The surface covered by the binder was a largely helical patch on a bacterial transcriptional activator domain-containing protein, where several leucines and a phenylalanine lay among charged and polar side chains. The binder was a three-helix minibinder of 64 residues. All structures and binding outcomes described here were computational estimates, and none was measured.

Target sequence: MERFIHKKADPNEIPIIFVRDMNGNIQKKVSVNEWNNQYSPASLDLLEIKLYRQALTYYSEQNYEKAIDLLKFLIQQTGYTHFEYIERLATIYRKIEEPTKEYQLLASVLASAELIGIPTGLIRKMERRINQLKTSF

Starting binder sequence: MSEEARELLSQGAQIVKNGSPENRERFSDLEEEVESGDDEQFTVDVIIEDIIEILIDMQREQSQ

The two are predicted to dock like this:
Amino acid sequence: MERFIHKKADPNEIPIIFVRDMNGNIQKKVSVNEWNNQYSPASLDLLEIKLYRQALTYYSEQNYEKAIDLLKFLIQQTGYTHFEYIERLATIYRKIEEPTKEYQLLASVLASAELIGIPTGLIRKMERRINQLKTSF
Amino acid sequence: MSEEARELLSQGAQIVKNGSPENRERFSDLEEEVESGDDEQFTVDVIIEDIIEILIDMQREQSQ
Repeated sequence: MERFIHKKADPNEIPIIFVRDMNGNIQKKVSVNEWNNQYSPASLDLLEIKLYRQALTYYSEQNYEKAIDLLKFLIQQTGYTHFEYIERLATIYRKIEEPTKEYQLLASVLASAELIGIPTGLIRKMERRINQLKTSF
Repeated sequence: MSEEARELLSQGAQIVKNGSPENRERFSDLEEEVESGDDEQFTVDVIIEDIIEILIDMQREQSQ
């Protein structure tokens, strides 16, 4: 057995976090910085609740622009882990007749599905909707 | 200010600390206004809308 290079540990290297599914299987390696920016689950306890309630208020007032902006923020901040935000945003895009934006949202979620452990029932639901949208283009 | 308002500002500051210097200053100005203002002027509903505007601007800047 031949080894050409021994790599030194980089003293500035950021520790690696293993993203796991609900069964404990490793799905992805991420840096601590990526984790804090995308998967930090406790950073929005009270604020997240208030933001989502405000998004629903904007929706009920037919202020779809603000509702969309706020749901996109929530989805980005929580890394697709709160499926109710995704379903609400998709519903808004459907209501305002923006099928391309709905398609792009659902495709992005499915691209991450195995990394974040999306339940199979939700995957099938999103796939059916994507197929419906493809026939409407 | 109320305990709920203080908690909201604390959680918002945690997010904004990764933002641009301009957005961090906006948030600090908001914190100062809420600290120095009357409770009637800064209800929780008003504070959340001011936080929302800063967070949405940060998101839009990061999205290009």

At the start, binder helix 1 lay across target L44, L46 and L47, and helix 3 across target L51, L70 and F73. Binder E4, E53 and R60 formed salt bridges with target K50, K66 and D69, respectively. Each mutant was made from, and compared with, the best design so far, called the incumbent. Residues below belong to the binder unless marked as the target's.

## Mutant 1: E49W

The E49W mutant was assessed first, and its predicted binding was far weaker than that of the starting design. E49, on helix 3, had only grazed target Q54 and Y58, yet with tryptophan there the binder could not be placed reliably. Such slight contacts did not explain so large a loss.

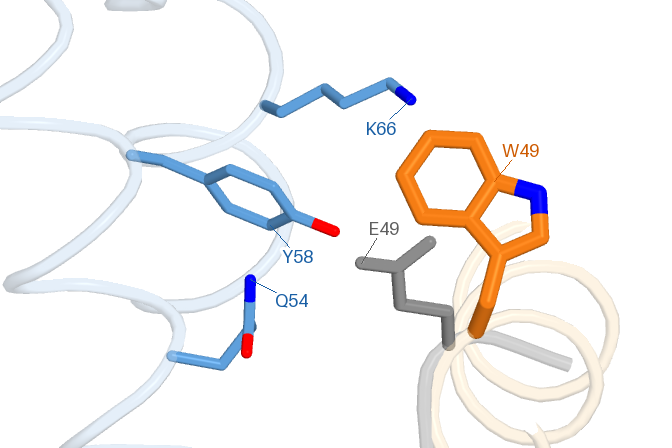
E49W beside target Q54, Y58 and K66, with the old side chain in gray, the new one in orange and target residues in blue. Each close-up shows one of several predicted models, with close polar atoms joined by dashes; some don't hold up in repeat predictions, and the text doesn't count them.

## Mutant 2: E7W+E49K

For E7W+E49K, the computed verdict was an impaired binder. On helix 1, W7 rested against target L46 as E7 had, while K49 made no lasting contact. Both substitutions at position 49 removed a negative charge, which may have mattered, but here the effect could not be separated from that of E7W.

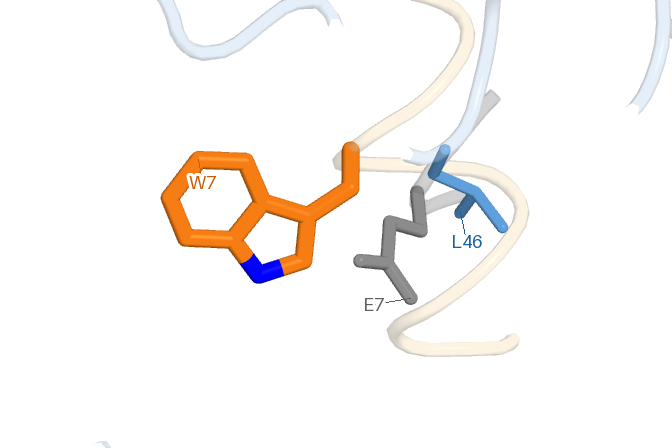
E7W beside target L46.

## Mutant 3: S36A

Against the incumbent, S36A tied on predicted affinity. Neither serine nor alanine at this helix 2 position engaged the target. A hydrogen bond appeared elsewhere, between Q62 and target Q76, without evident benefit, and the starting design remained the incumbent.

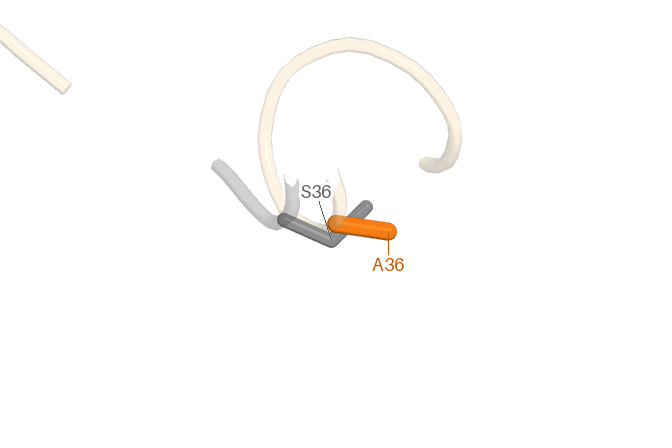
S36A, with no target residue near enough to be drawn.

## Mutant 4: E31V

As a result of E31V, predicted affinity increased. E31, on helix 2, had lacked a steady partner, whereas valine packed against target I17, a nonpolar neighbor that probably suited it better than a carboxylate. The binder also shifted, bringing Q11 against target P41 and letting Q14 hydrogen-bond to target N36. This mutant became the incumbent.

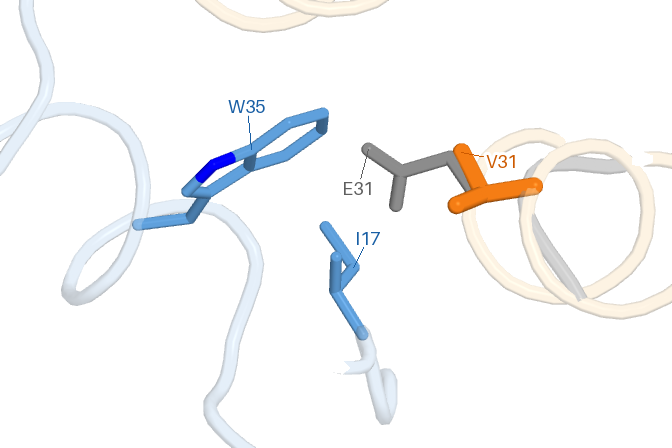
E31V with target I17 and W35.

## Mutant 5: L55M+I56A

When L55M+I56A was assessed, its modelled binding was far weaker than the incumbent's. On helix 3, L55 had covered target L51 and F73, and I56 had met target D69 and L70. With both replaced, no dependable binding arrangement emerged. A flexible methionine beside a short alanine probably fitted this largely hydrophobic patch poorly, though neither could be blamed individually.

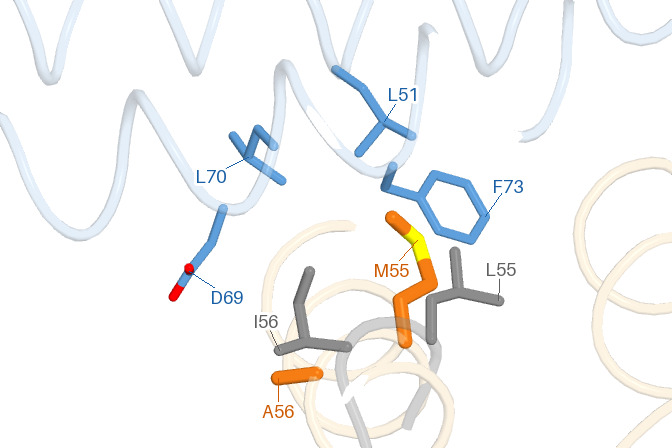
L55M+I56A with target L51, D69, L70 and F73.

## Mutant 6: A13T

The prediction for A13T was an impaired binder. A13, on helix 1, had sat against target W35, but threonine did not keep that contact. The binder moved, and although E4 reached target L46, Q11 lost its hold on target P41 and L46. The larger, branched side chain may not have fitted where a methyl group had.

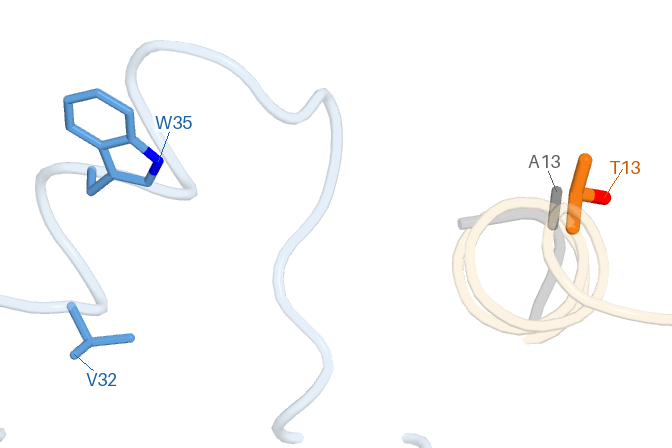
A13T with target V32 and W35.

## Mutant 7: R24K+E32F

Compared with the incumbent, R24K+E32F lost heavily on predicted affinity. Both helix 2 positions changed partners, residue 24 from target P15 to P11 and residue 32 from target F18 to I16. Other contacts formed, including a hydrogen bond from S28 to target N12, but I48 left target L51. The new contacts may have been a poor exchange for that hydrophobic packing, and neither substitution was tested alone.

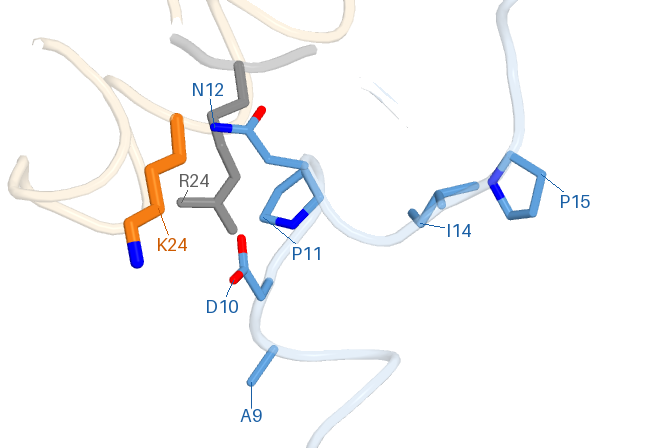
R24K beside the target loop containing P11, N12, I14 and P15.

## Mutant 8: I48L

With I48L, computed affinity decreased. I48, on helix 3, had touched both target K50 and L51, whereas leucine kept only the lysine. Q11 also parted from target P41, and Q14 from target L44 and its hydrogen bond to target N36. Because leucine and isoleucine are isomers, the cause was more likely shape than size.

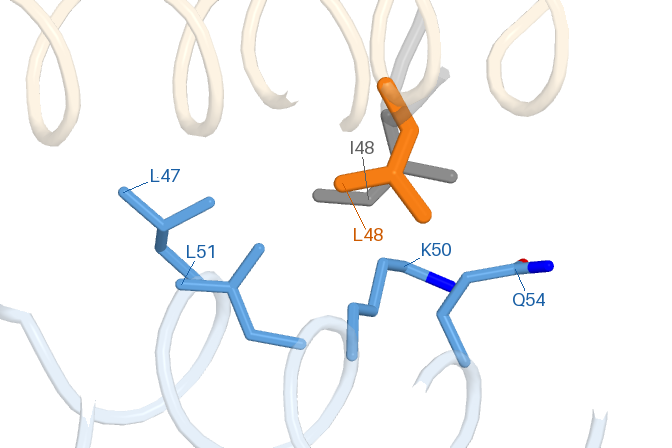
I48L with target L47, K50, L51 and Q54.

## Mutant 9: E25D+R60L

For E25D+R60L, the modelled verdict was an equivalent binder. Shortening E25 on helix 2 removed a marginal contact with target I14, and leucine at position 60 on helix 3 gave up salt bridges with target E65 and D69. Those bridges either contributed little or were offset by new packing, such as V31 against target W35. Neither substitution was retained.

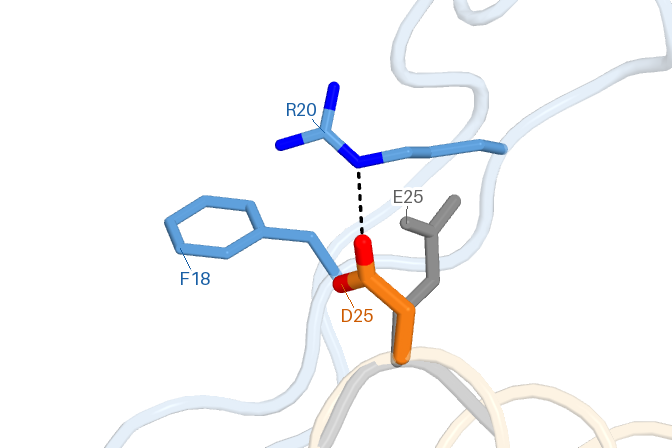
E25D with target F18 and R20.

## Mutant 10: I15Y+K17I

I15Y+K17I drew level with the incumbent on predicted affinity. On helix 1, the larger Y15 kept target F73 and Q77 and exchanged target L44 for L47 and L51, while residue 17 only skimmed the target in either form. The binder repositioned, with gains and losses that apparently balanced, and the incumbent stood.

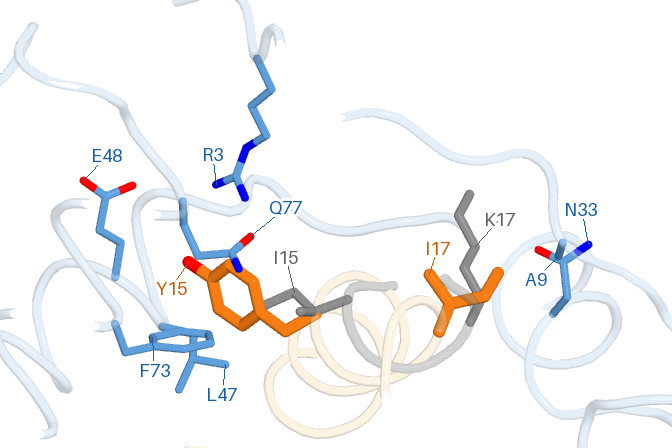
I15Y+K17I with target residues including A9, N33, L47, F73 and Q77.

## Mutant 11: V44A

After V44A, predicted affinity held. Trimming this helix 3 side chain removed most of its packing against target K50, but neighboring D45 formed a salt bridge with the same lysine, perhaps in compensation. Valine was kept.

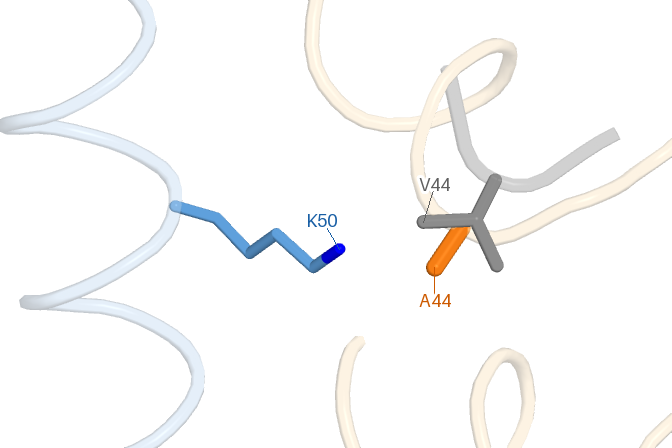
V44A beside target K50.

## Mutant 12: F27N+L55V

The F27N+L55V mutant was expected to bind more weakly than the incumbent. Position 27, on helix 2, had no stable target contact before or after. The shorter V55 kept target F73 but traded target L51 for L70, and Q11 lost target P41 and L46 as the binder shifted. Valine's reduced reach could have been responsible, as could a disturbance of the binder's own fold by the loss of phenylalanine.

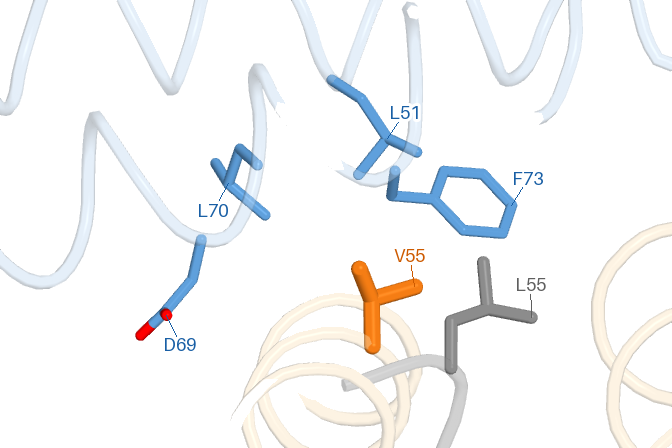
L55V with target L51, D69, L70 and F73.

## Mutant 13: I48L+Q62R

For I48L+Q62R, the computed verdict was an improved binder. L48 again touched only target K50, while R62, late in helix 3, settled against target Q76, which glutamine had merely brushed. L8 also gained target K50, and I56 gained target K66. Since I48L alone had been unfavorable in the same incumbent, the gain appeared to depend on Q62R, perhaps through its longer reach. Both substitutions were carried forward.

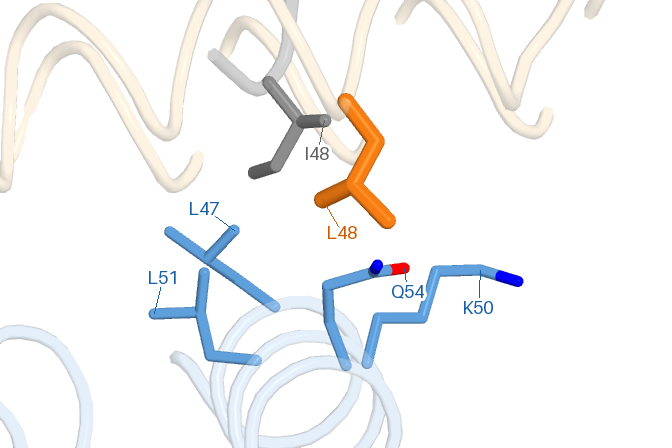
I48L in the double mutant, with target L47, K50, L51 and Q54.

## Mutant 14: S63D

Against the new incumbent, S63D won on predicted affinity. S63, at the end of helix 3, had made no persistent contact, whereas aspartate formed a salt bridge with target K72. The binder shifted, and Q59 gained a hydrogen bond to the backbone of target F73. These gains apparently outweighed the approach of D63 to the like-charged target D69, and S63D was adopted.

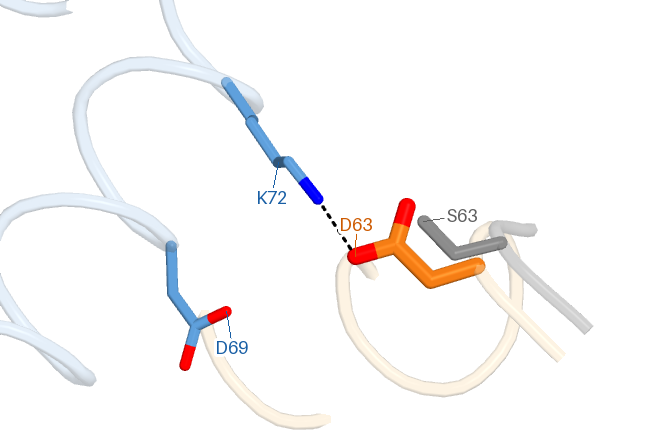
S63D with target D69 and K72.

## Mutant 15: D50G+D57N

Following D50G+D57N, modelled affinity was essentially unchanged. Neither helix 3 position engaged the target in either form, which probably explained the tolerance. Q11 lost its hydrogen bond to the backbone of target L46 at no apparent cost. The pair was not carried forward.

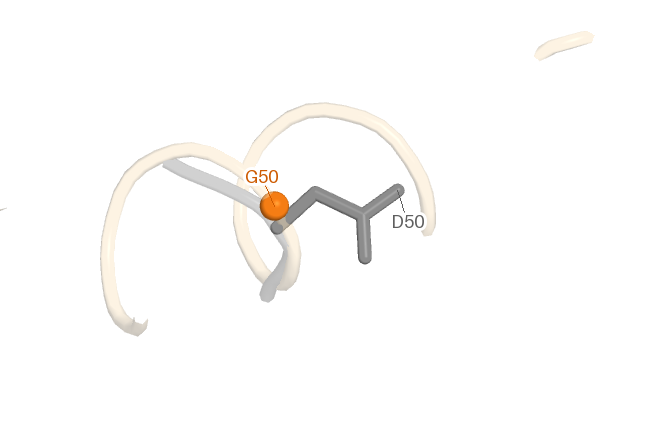
D50G, with no target residue close enough to be shown.

## Mutant 16: E4M+Q11L

For E4M+Q11L, predicted binding was far weaker than that of the incumbent. Methionine could not reproduce the salt bridge from E4 to target K50. Leucine packed against target S43, L44 and L47, but its side chain could not replace the hydrogen bonds from Q11 to the backbone of target L46 and L47. The binder moved, and L8 lost both of those leucines. The two polar residues may have held helix 1 in register, although their separate contributions were unresolved.

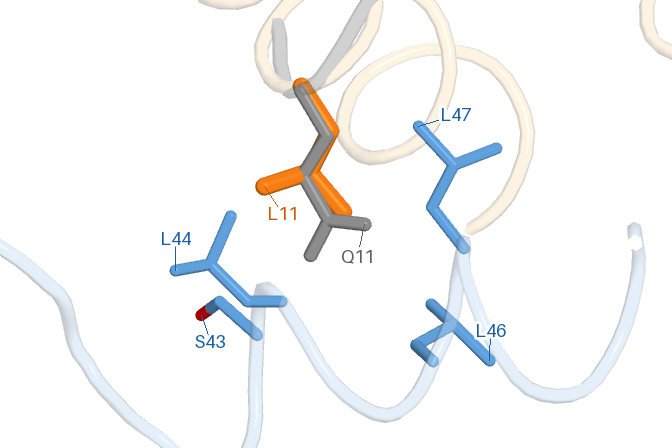
Q11L with target S43, L44, L46 and L47.

## Mutant 17: R62Y

The prediction for R62Y was an equivalent binder. By this stage R62 made only glancing contact with target F73, Q76 and Q77. Tyrosine lay against target Q76, and a shift brought S10 and A13 onto target W35. The tie suggested that position 62 did not require a positive charge, but arginine remained in the incumbent.

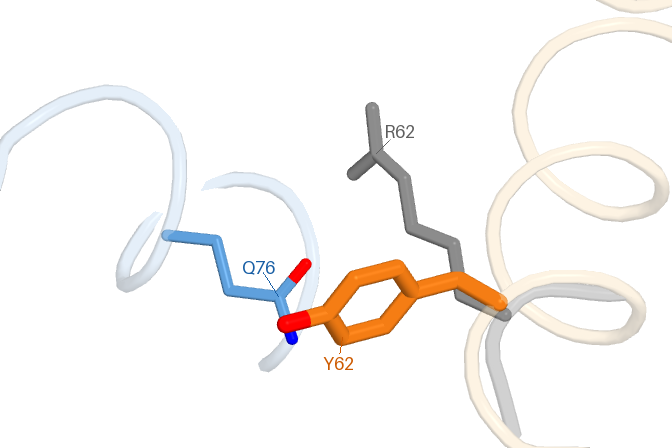
R62Y beside target Q76.

## Mutant 18: V44Y

Set against the incumbent, V44Y lost on computed affinity. Tyrosine packed against target K50, which valine by now scarcely reached. However, the binder shifted, E4 lost its salt bridge to that lysine, and E7 left target L46. As alanine had been tolerated here earlier, the likely problem was bulk displacing helix 1 from its partners.

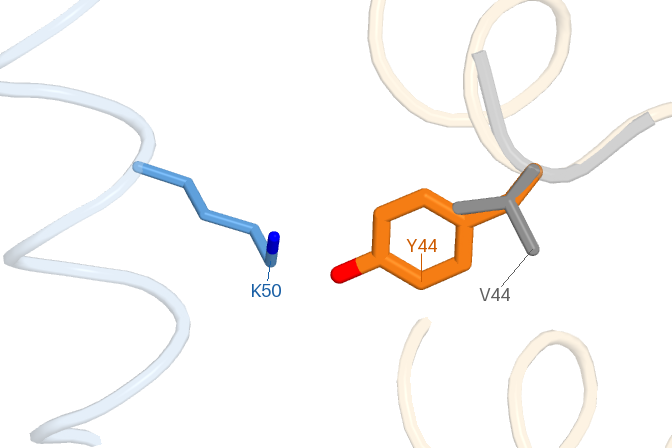
V44Y beside target K50.

## Mutant 19: I52A+D57S

As a result of I52A+D57S, predicted affinity increased. On helix 3, I52 had contacted target L51, Q54 and L70, of which alanine kept only the last, while residue 57 still had no steady partner. The binder resettled, with S10 against target W35, Q11 against target P41 and the backbone of A13 hydrogen-bonded to target N36. A smaller residue 52 may have allowed this movement, but neither substitution was tested alone. Both were kept.

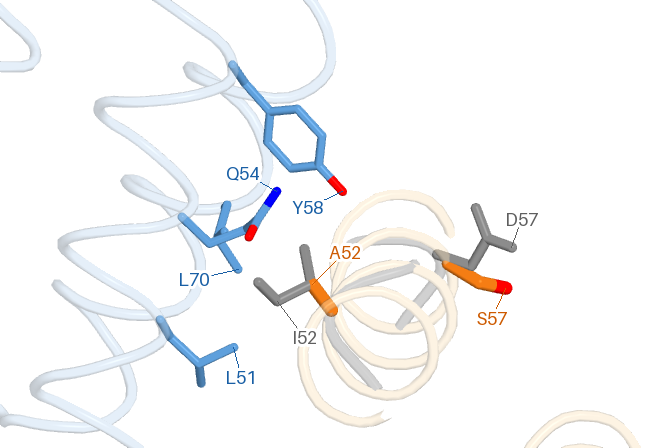
I52A+D57S with target L51, Q54, Y58 and L70.

## The final design and the target's preferences

The best design overall was mutant 19, which carried E31V+I48L+I52A+D57S+Q62R+S63D relative to the start. Its interface was modelled with confidence, and its predicted binding was far stronger than that of the starting design.

Final binder sequence: MSEEARELLSQGAQIVKNGSPENRERFSDLVEEVESGDDEQFTVDVILEDIAEILISMQRERDQ

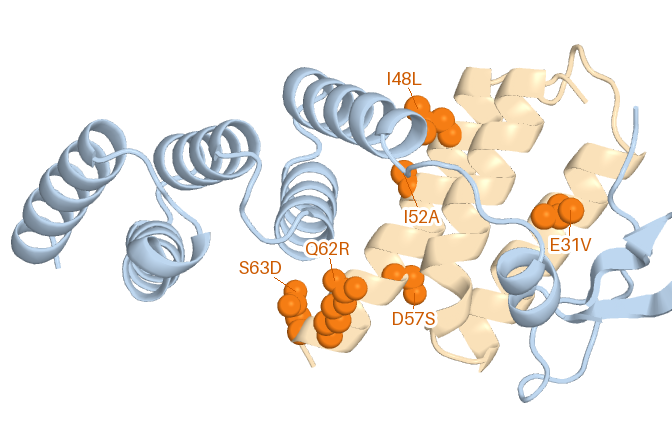
The whole final complex, with the target in pale blue, the binder in pale orange and side chains that differ from the start as orange spheres.

The predictions favored a hydrophobic center, with L8 and I15 on helix 1 and L48, I51, L55 and I56 on helix 3 covering the target's leucines and its F73. Around this center they favored polar groups with specific partners: an acid at position 4 for target K50, glutamine at 11 for the target backbone near L47, and an acid at 63 for target K72. E53 and R60 also paired with target K66 and D69, although R60 appeared replaceable.

Elsewhere, the preferred residues were alanine at 13, a large side chain at 62 and valine at 31, although the valine's contact did not persist in the final complex. Alanine at 52 was favored in combination with D57S, and leucine at 48 only alongside Q62R.

The predictions argued against large aromatic residues at 44 and 49, and against the pairs R24K+E32F and F27N+L55V. They also strongly disfavored replacing L55 and I56 together with methionine and alanine, or exchanging both polar anchors at 4 and 11 for nonpolar side chains.